# Side-chain changes in a minibinder against a Radiobacillus flavoprotein

The target is a flavoprotein from Radiobacillus, or possibly one domain of it.

Target sequence: MDFQNWLEQYKTAWTTCDLDKMKEYIAKDYQAREIRRGELMDFGYEESINGWEQGFQFVQESDGVWELKQLNHYSLHPNQEMVVLMATIRLNDKRVPTANLFFETFEEKEGAWQLVRSYIEAGLPSDNIDEY

Starting binder sequence: MSFFGFFKKIYEDPEAKELAEELYEKLKEKGYLDDEDGNPMTKEEIKNSEVFDLLLALMGAAENSEDDDGESDMLAVAIFAQALIKLSQ

Backbone model:
């Protein structure tokens, strides 16, 4: 599948809280590093899936909507792409006060694209989304 | 607020859930979930209410706290997030 078409499916799985699709789209060797106020946290596949599940639970229970904005895209290596996304949540059409900036690396293996790495700058002011 | 840490604090910290329930009951007891005529607001009225907006603002203020105790501000953020869930249900 073309990367851009697959990327739209990935974003749709996120915004529609489709955990089964996210589990399919995230590689088993996935590693995430998150920075907030200088504090570093690292997450493997299982911890990250639990976090996605809880984030989806929050959005569904709060009757919220994910807001994703793609900022950039870089081809890194053959079959390896990086996308920069800002993510926040709207509750009753009002953003929660913070947003997270994701630097996400995707890799094509055996004809399938998967998320293999994320670097996350967390807790940014959500108004930053309007400046990008 | 950390992406993975935020949701973990909300759903895995029993203190945050307990305190959010106490906050919700106090808001209800004091009439903050009632309209100007003293009638209980509907779910849609609550979501458009000043109390909903205040909880969003308080969550942001807790997230932006500059104290040295990051544990305390994450607990406060989780409390307000859980209260917003209660108001949405």
């Amino acid at each position: 599948m073309d990367f851009q078409n697959w990327l739209e499916q990935y974003k749709t799985a996120w915004t529609t809280c489709d955990l089964d699709k996210m589990k399919e789209y995230i590689a088993k060797d996935y590693q995430a590093r998150e920075i907030r106020r200088g504090e570093l946290m690292d997450f493997g596949y299982e911890e990250s899936i639990n976090g996605w599940e809880q984030g989806f639970q929050f959005v569904q229970e709060s009757d919220g909507v994910w807001e994703l904005k793609q900022l950039n895209h870089y081809s890194l290596h053959p079959n390896q792409e990086m996308v920069v996304l800002m993510a926040t949540i709207r509750l009753n059409d009002k953003r929660v006060p913070t947003a997270n900036l994701f630097f996400e690396t995707f890799e094509e293996k055996e004809g399938a694209w998967q998320l293999v790495r994320s670097y996350i700058e967390a807790g940014l002011p959500s108004d930053n989304i309007d400046e990008y | 607020m950390s992406f993975f840490g935020f949701f973990k604090k909300i759903y895995e910290d029993p203190e945050a859930k307990e305190l959010a329930e106490e906050l919700y009951e106090k808001l209800k007891e004091k009439g903050y979930l009632d309209d100007e005529d003293g009638n209980p607001m509907t779910k849609e009225e609550i979501k458009n209410s000043e109390v909903f907006d205040l909880l969003l603002a308080l969550m942001g203020a807790a997230e932006n706290s500059e104290d040295d105790d990051g544990e305390s501000d994450m607990l406060a953020v989780a409390i307000f997030a859980q209260a917003l869930i209660k108001l949405s249900q």

All structures and effects described here are computed, and none rests on a binding measurement.

Mutant 1. With binder Met1 changed to Gly and Phe7 to His, the predicted hold on the target stays about the same. Phe7, in helix 1, lies against target Gln54, Gly55, Phe58, Trp66 and Ile89, whereas the more polar His packs against target Met41 in a shifted pose. Gly1 loses the backbone hydrogen bond to target Gly123. Binder Phe3 and Phe4 also exchange some partners, which may offset the losses. The starting design remains the parent sequence.

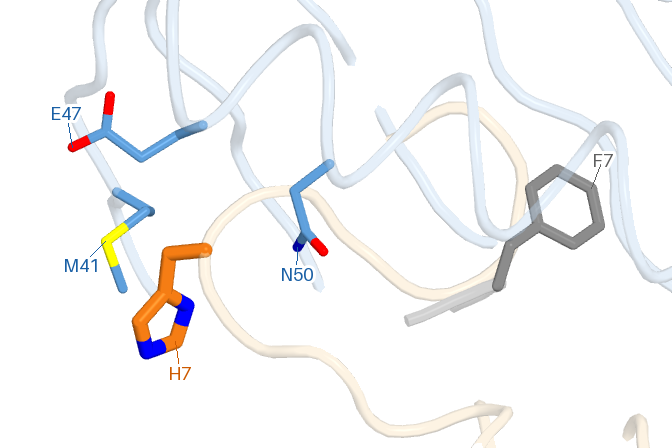
Phe7 to His near target Met41, Glu47 and Asn50, with the old binder laid onto the new pose (old side chain gray, new one orange, target residues blue). The close-ups each come from a single predicted structure, whose polar contacts are dashed; the text follows the consensus of the predictions, so the two can differ.

Mutant 2. When Leu56 to Lys is introduced into the parent sequence, predicted binding is greatly weakened. Leu56, in helix 4, rests on target Lys94 and Val96. The mutant has no reliable pose, but a positive charge plausibly suits neither the neighboring lysine nor the nonpolar valine. Leu56 stays.

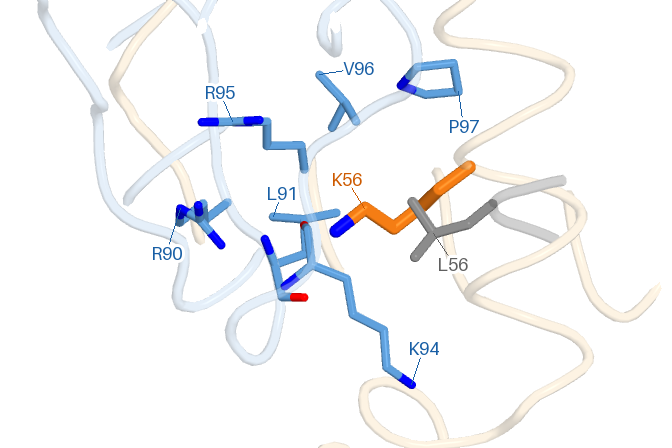
Leu56 to Lys, laid onto the earlier pose beside target Leu91, Lys94 and Val96.

Mutant 3. For Ser2 to Gly, the prediction is enhanced binding. Ser2, in the loop before helix 1, only grazes target Glu34, Arg36 and Ala122, and Gly adds a light touch on target Asn100. Binder Met1 gains a backbone hydrogen bond to target Arg36, while binder Asp73 loses its salt bridge to target Arg37. Glycine's flexibility may let the end of the chain settle more easily. This mutant becomes the parent sequence.

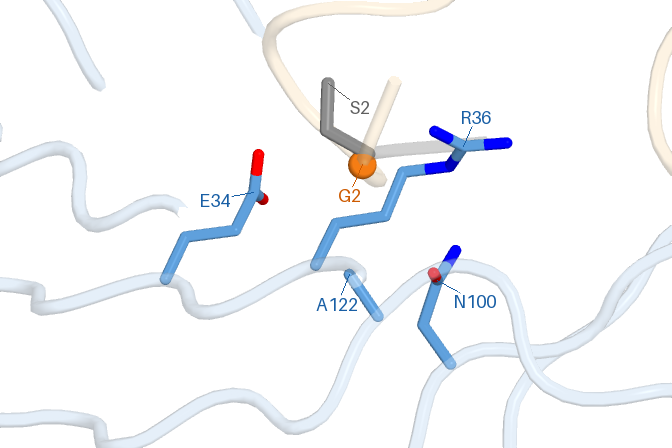
Ser2 to Gly, with target Glu34, Arg36, Asn100 and Ala122.

Mutant 4. Modeling suggests that, with Phe3 to Trp and Phe4 to Ile, the binder loses much of its affinity. The bulkier Trp3 keeps target Trp66 and Asn100 and gains Ile89, but gives up Trp14, Trp52 and Phe102. Ile4 reaches only target Met41 and Phe43, whereas Phe4 spans Glu34, Phe43, Ser48, Gly51, Trp52 and Ile120. Both backbone hydrogen bonds to target Glu34 disappear. The aromatic pocket appears less well filled, though neither change can be blamed alone, and both are dropped.

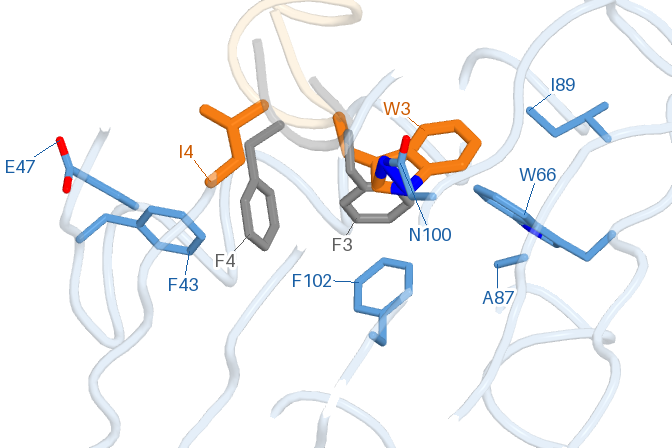
Phe3 to Trp and Phe4 to Ile, with target Phe43, Trp66, Ile89, Asn100 and Phe102.

Mutant 5. The combination of Phe4 to His and Tyr11 to Thr seems, in the model, to hurt badly. In the parent sequence, Tyr11 of helix 1 packs against target Gln54, Gln57, Phe58 and Glu61, and hydrogen-bonds to Glu61 and the Phe58 backbone. Thr is probably too short to do the same, and His brings polarity into the largely nonpolar site of Phe4. No dependable pose emerges to confirm either reading. Neither change is kept.

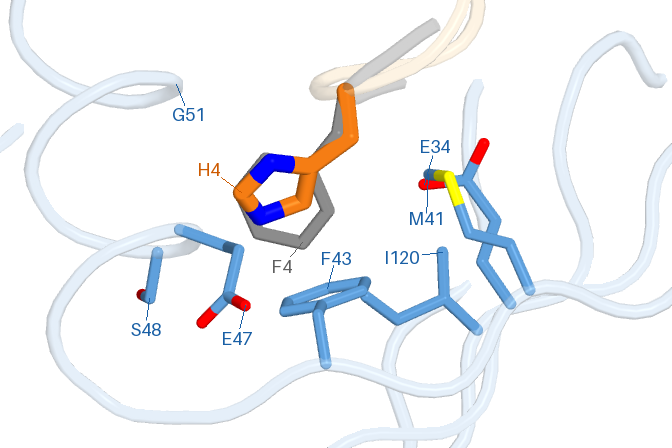
Phe4 to His, with target Glu34, Phe43, Ser48, Gly51 and Ile120.

Mutant 6. With Phe4 to Tyr and Tyr11 to Asn, computed affinity probably sinks far below that of the parent sequence. The model cannot place this mutant with confidence. The added hydroxyl may find no room near target Trp52 and Ile120, and Asn lacks a ring to lay against target Phe58, but the two effects are not separated here. The parent sequence stands.

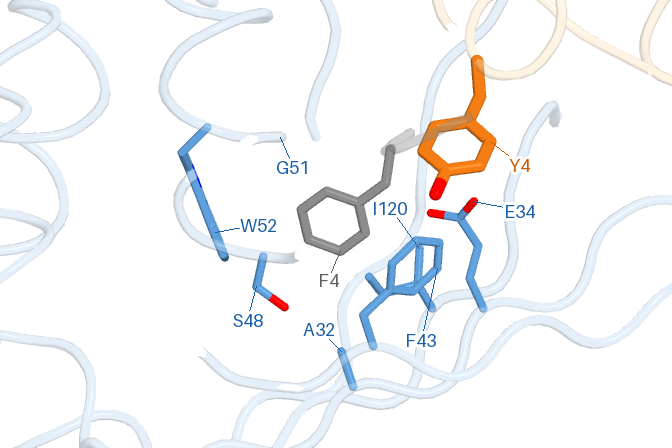
Phe4 to Tyr, laid onto the earlier pose among target Ala32, Phe43, Trp52 and Ile120.

Mutant 7. If Met1 to Ile and Glu63 to Pro are both present, the binder's hold is expected to loosen sharply. Met1 forms a backbone hydrogen bond to target Arg36. Glu63, in helix 4, makes a salt bridge with target Arg36, backbone bonds to Arg36 and Arg37, and a contact with Thr98. Proline removes the charge and the backbone NH and may distort the helix, although the mutant's pose is too uncertain to show this. Both changes are discarded.

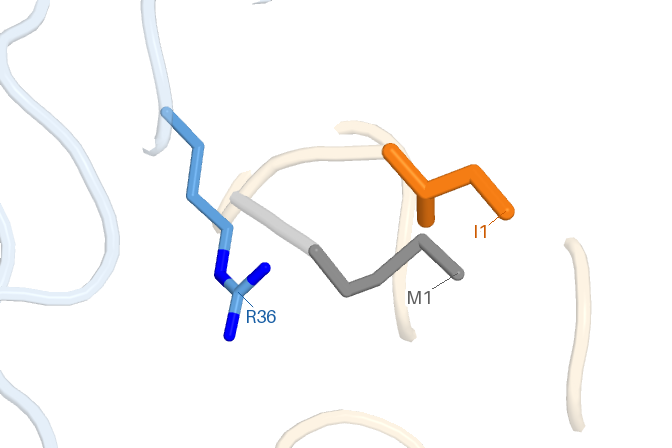
Met1 to Ile, laid onto the earlier pose next to target Arg36.

Mutant 8. When Phe3 to Tyr is introduced, modeled binding is weakened. Tyr3 keeps the backbone hydrogen bond to target Glu34 but loses the packing against Trp14, Trp52, Trp66, Asn100 and Phe102. Binder Phe4 also leaves target Trp52 and Ile120. The pocket apparently cannot accommodate the extra hydroxyl, and new helix 5 contacts with target Arg36 and Arg37 do not compensate. Phe3 is retained.

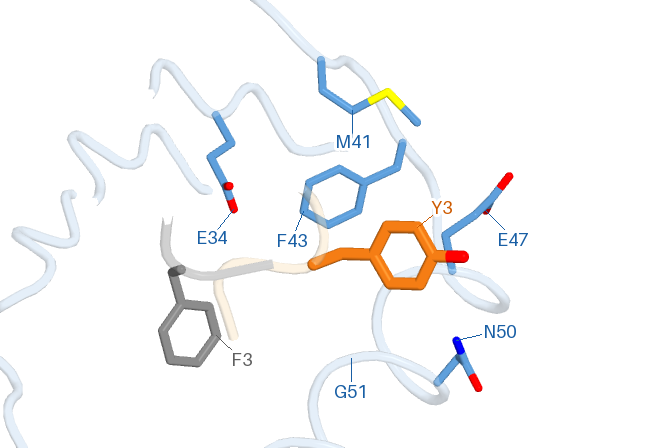
Phe3 to Tyr near target Glu34, Met41 and Phe43, with the old binder laid onto the new pose.

Mutant 9. For Phe7 to Trp, the prediction is essentially no effect on binding. Trp keeps target Gln54, Gly55, Phe58 and Ile89 and trades Trp66 for Gly51. Binder Phe3 loses target Trp14, and binder Ile10 loses target Phe58. The site seems to accept a larger ring without rewarding it, so Phe7 stays.

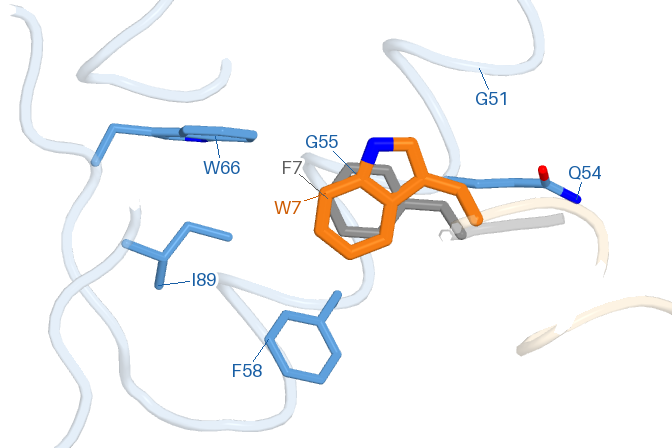
Phe7 to Trp, with target Gly51, Gln54, Gly55, Phe58, Trp66 and Ile89.

Mutant 10. Modeling suggests that, with Ile10 to Val and Leu56 to Ile, the binder gains affinity. The shorter Val10, in helix 1, gives up the contact with target Phe58. Ile56 packs against target Leu91 in place of Lys94 and Val96. Binder Asp53 now packs against target Lys94, and binder Glu63 gains a hydrogen bond to target Thr98. Helix 4 may be better seated, but the gain belongs to the pair, and both changes enter the parent sequence.

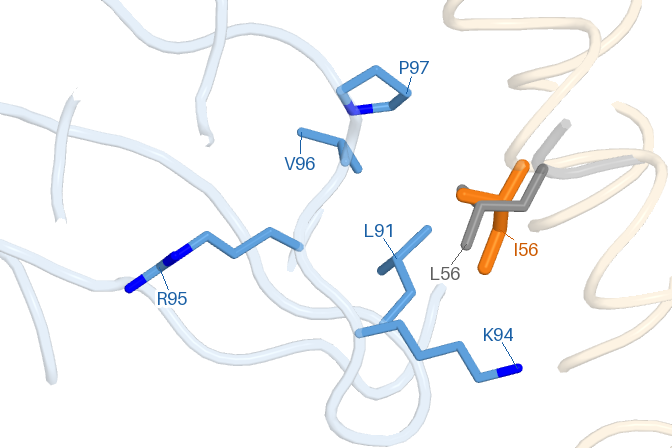
Leu56 to Ile, with target Leu91, Lys94, Val96 and Pro97.

Mutant 11. The Gly70 to Tyr change seems, by computation, to hurt severely. Gly70, in helix 5, has no lasting contact with the target, while Tyr packs against target Arg37. However, binder Met1 loses its bond to target Arg36, and binder Phe3 loses target Trp14 and its backbone bond to Glu34. The added bulk may disturb the seating of helix 1. Gly70 stays.

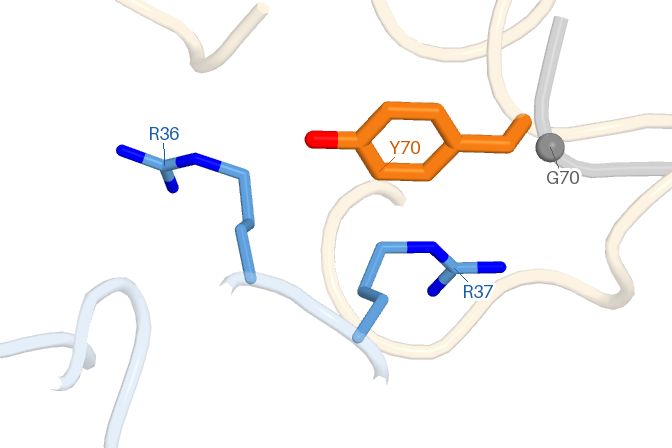
Gly70 to Tyr, with target Arg36 and Arg37.

Mutant 12. With Phe4 to His and Asn48 to His, predicted affinity probably falls well short of that of the parent sequence. His4 keeps target Phe43, Ser48 and Gly51 and makes a backbone bond to Glu34, but loses the hydrophobic Trp52 and Ile120. His48, in helix 3, preserves the hydrogen bond to target Asn92 and adds packing there. Position 4 is thus the likelier cause, though it is not tested alone. Neither change is adopted.

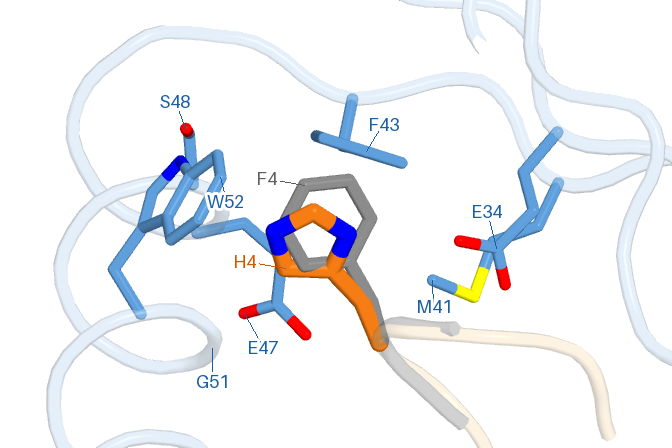
Phe4 to His, with target Glu34, Phe43, Ser48, Gly51 and Trp52.

Mutant 13. Provided Asn64 to Met is present, the binder's hold is predicted to tighten. Asn64, in helix 4, only brushes target Arg36, Thr98 and Gly123, whereas Met packs against Thr98 and Pro125. A longer, nonpolar side chain probably suits this patch. Binder Ile56 also gains target Val96, and binder Met74 gains target Arg36, although the Met1 bond to Arg36 and the Phe7 contact with target Ile89 lapse. Met64 joins the parent sequence.

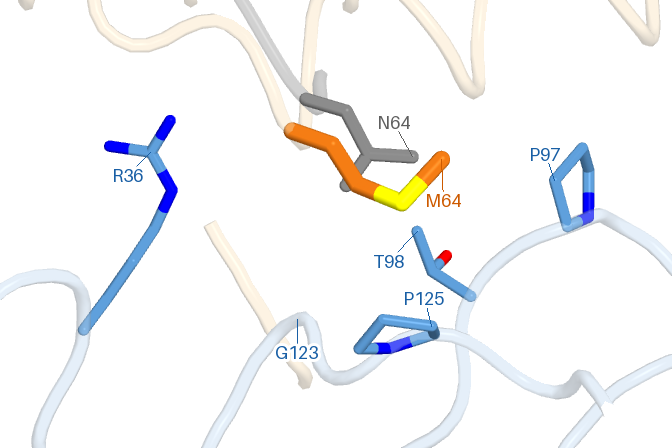
Asn64 to Met, with target Arg36, Thr98, Gly123 and Pro125.

Mutant 14. When Tyr11 to Asn is introduced alone, computed binding is weakened. Asn hydrogen-bonds to target Gln54 and packs against Gln57, but no longer reaches Phe58 or Glu61. Hydrogen bonds from binder Gly5 to target Glu34 and from binder Glu12 to target Asn50 are also lost. The new polar contacts apparently cannot replace those of tyrosine, and Tyr11 is kept.

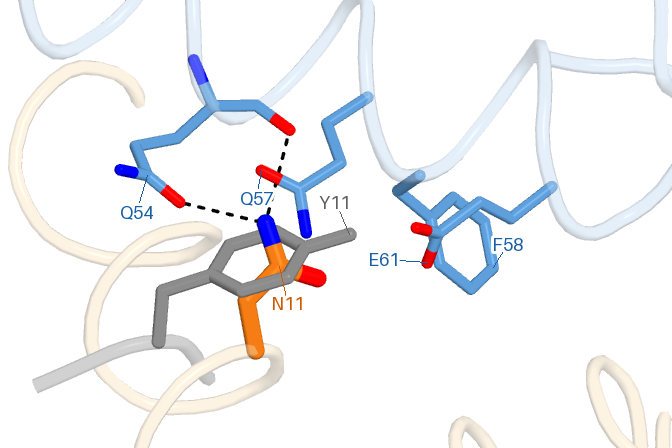
Tyr11 to Asn, with target Gln54, Gln57, Phe58 and Glu61.

Mutant 15. For Tyr11 to Lys, the prediction is greatly reduced binding. Lys forms a salt bridge with target Glu61 and still touches Gln54, but loses Gln57 and Phe58. The binder's Gly5 and Glu12 bonds lapse again. Charge pairing seems a poor substitute for the tyrosine's fit, and the change is dropped.

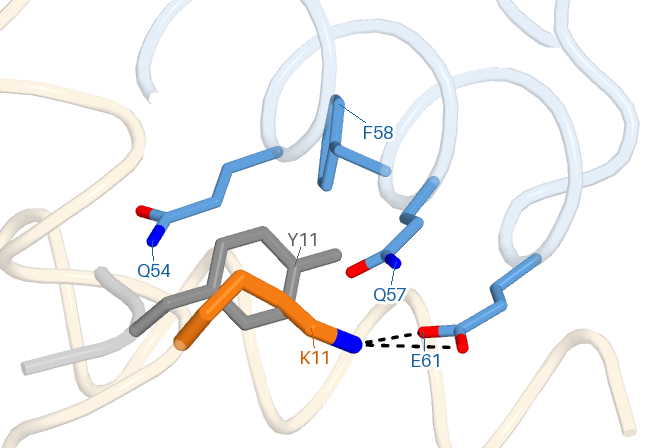
Tyr11 to Lys, with target Gln54, Gln57, Phe58 and Glu61.

Mutant 16. Modeling suggests that, upon changing Tyr11 to His, the binder loses a large part of its affinity. His keeps the packing against target Gln54, Gln57 and Phe58 and hydrogen-bonds to Gln54 and Glu61. It lacks the bond to the Phe58 backbone, and the same Gly5 and Glu12 bonds are lost. The contacts do not explain why His fares worse than Asn. Tyr11 remains.

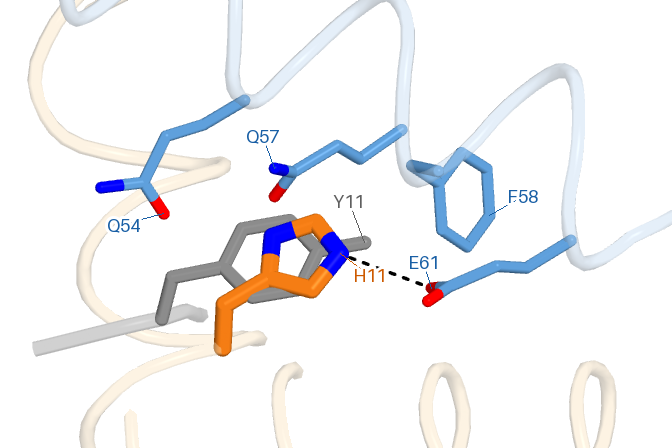
Tyr11 to His, with target Gln54, Gln57, Phe58 and Glu61.

Mutant 17. The Asn48 to Glu change seems to do next to nothing to predicted binding. The hydrogen bond to target Asn92 gives way to a glancing contact, which suggests that this bond contributes little. The parent sequence keeps Asn48.

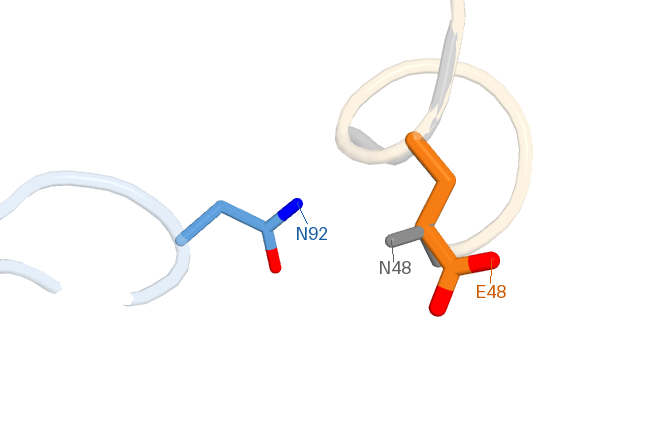
Asn48 to Glu, with target Asn92.

Mutant 18. With Tyr11 to Leu, modeled affinity probably drops far below that of the parent sequence. Leu packs against target Gln54 and Gln57, but misses Phe58 and has no side-chain group for bonding to Glu61. Binder Lys8 gains contacts with target Gln54, while the Gly5 and Glu12 bonds are again absent. Hydrophobic bulk alone appears insufficient, and the change is not kept.

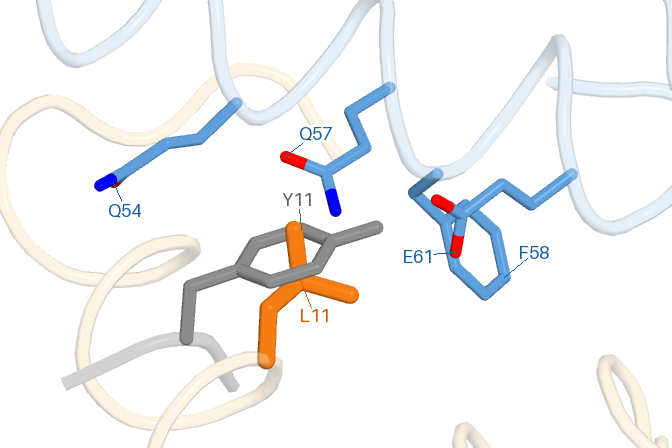
Tyr11 to Leu, with target Gln54, Gln57, Phe58 and Glu61.

Mutant 19. With Asp67 to Asn present, the binder's hold is expected to stay much as it is. Asp67, in the loop after helix 4, makes a backbone hydrogen bond to target Arg37, whereas Asn has no persistent target contact. Neither that bond nor the charge seems important. Asp67 stays.

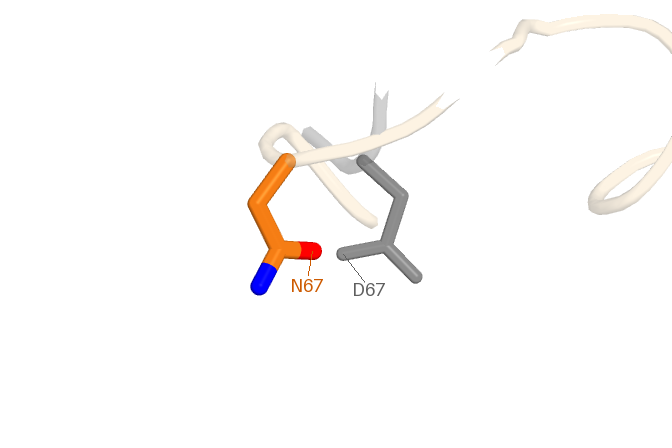
Asp67 to Asn, with no target residue close enough to be drawn.

The best design overall is mutant 13, which carries Ser2 to Gly, Ile10 to Val, Leu56 to Ile and Asn64 to Met. Its interface is modeled with confidence, and it is predicted to bind far better than the starting design.

Final binder sequence: MGFFGFFKKVYEDPEAKELAEELYEKLKEKGYLDDEDGNPMTKEEIKNSEVFDLLIALMGAAEMSEDDDGESDMLAVAIFAQALIKLSQ

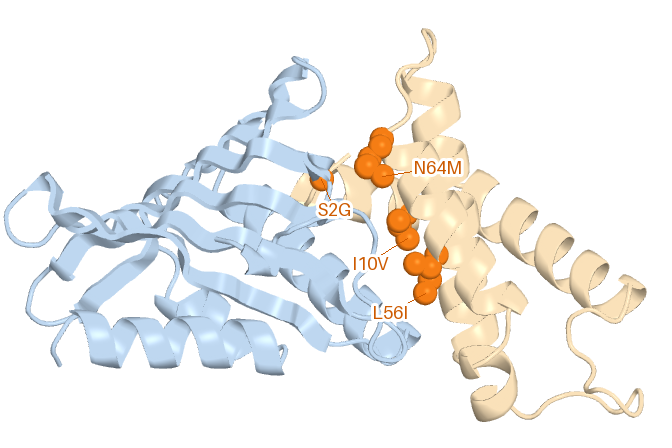
The final complex, with the target pale blue, the binder pale orange and the side chains that differ from the start shown as orange spheres.

The predictions favor a binder anchored by aromatic residues on helix 1. Phe3 fills the pocket of target Trp14, Trp52, Trp66 and Phe102, and Phe4 lies against target Phe43, Trp52 and Ile120 beside backbone bonds to Glu34. Every mutant that alters either is predicted to bind less well, although position 4 is only changed in pairs. Position 11 favors Tyr, which combines ring packing with hydrogen bonds to target Glu61 and the Phe58 backbone. Position 7 is more tolerant and accepts Phe or Trp.

On helix 4, the predictions favor nonpolar side chains: Ile56 (introduced with Val10) against target Leu91, Val96 and Pro97, and Met64 against target Thr98 and Pro125. Gly is preferred to Ser at binder position 2, while the polar contacts at positions 48 and 67 appear dispensable. The changes to avoid are a hydroxyl on the ring at position 3, Asn, Lys, His or Leu at 11, Lys at 56, a bulky ring at 70 and, probably, Pro at 63.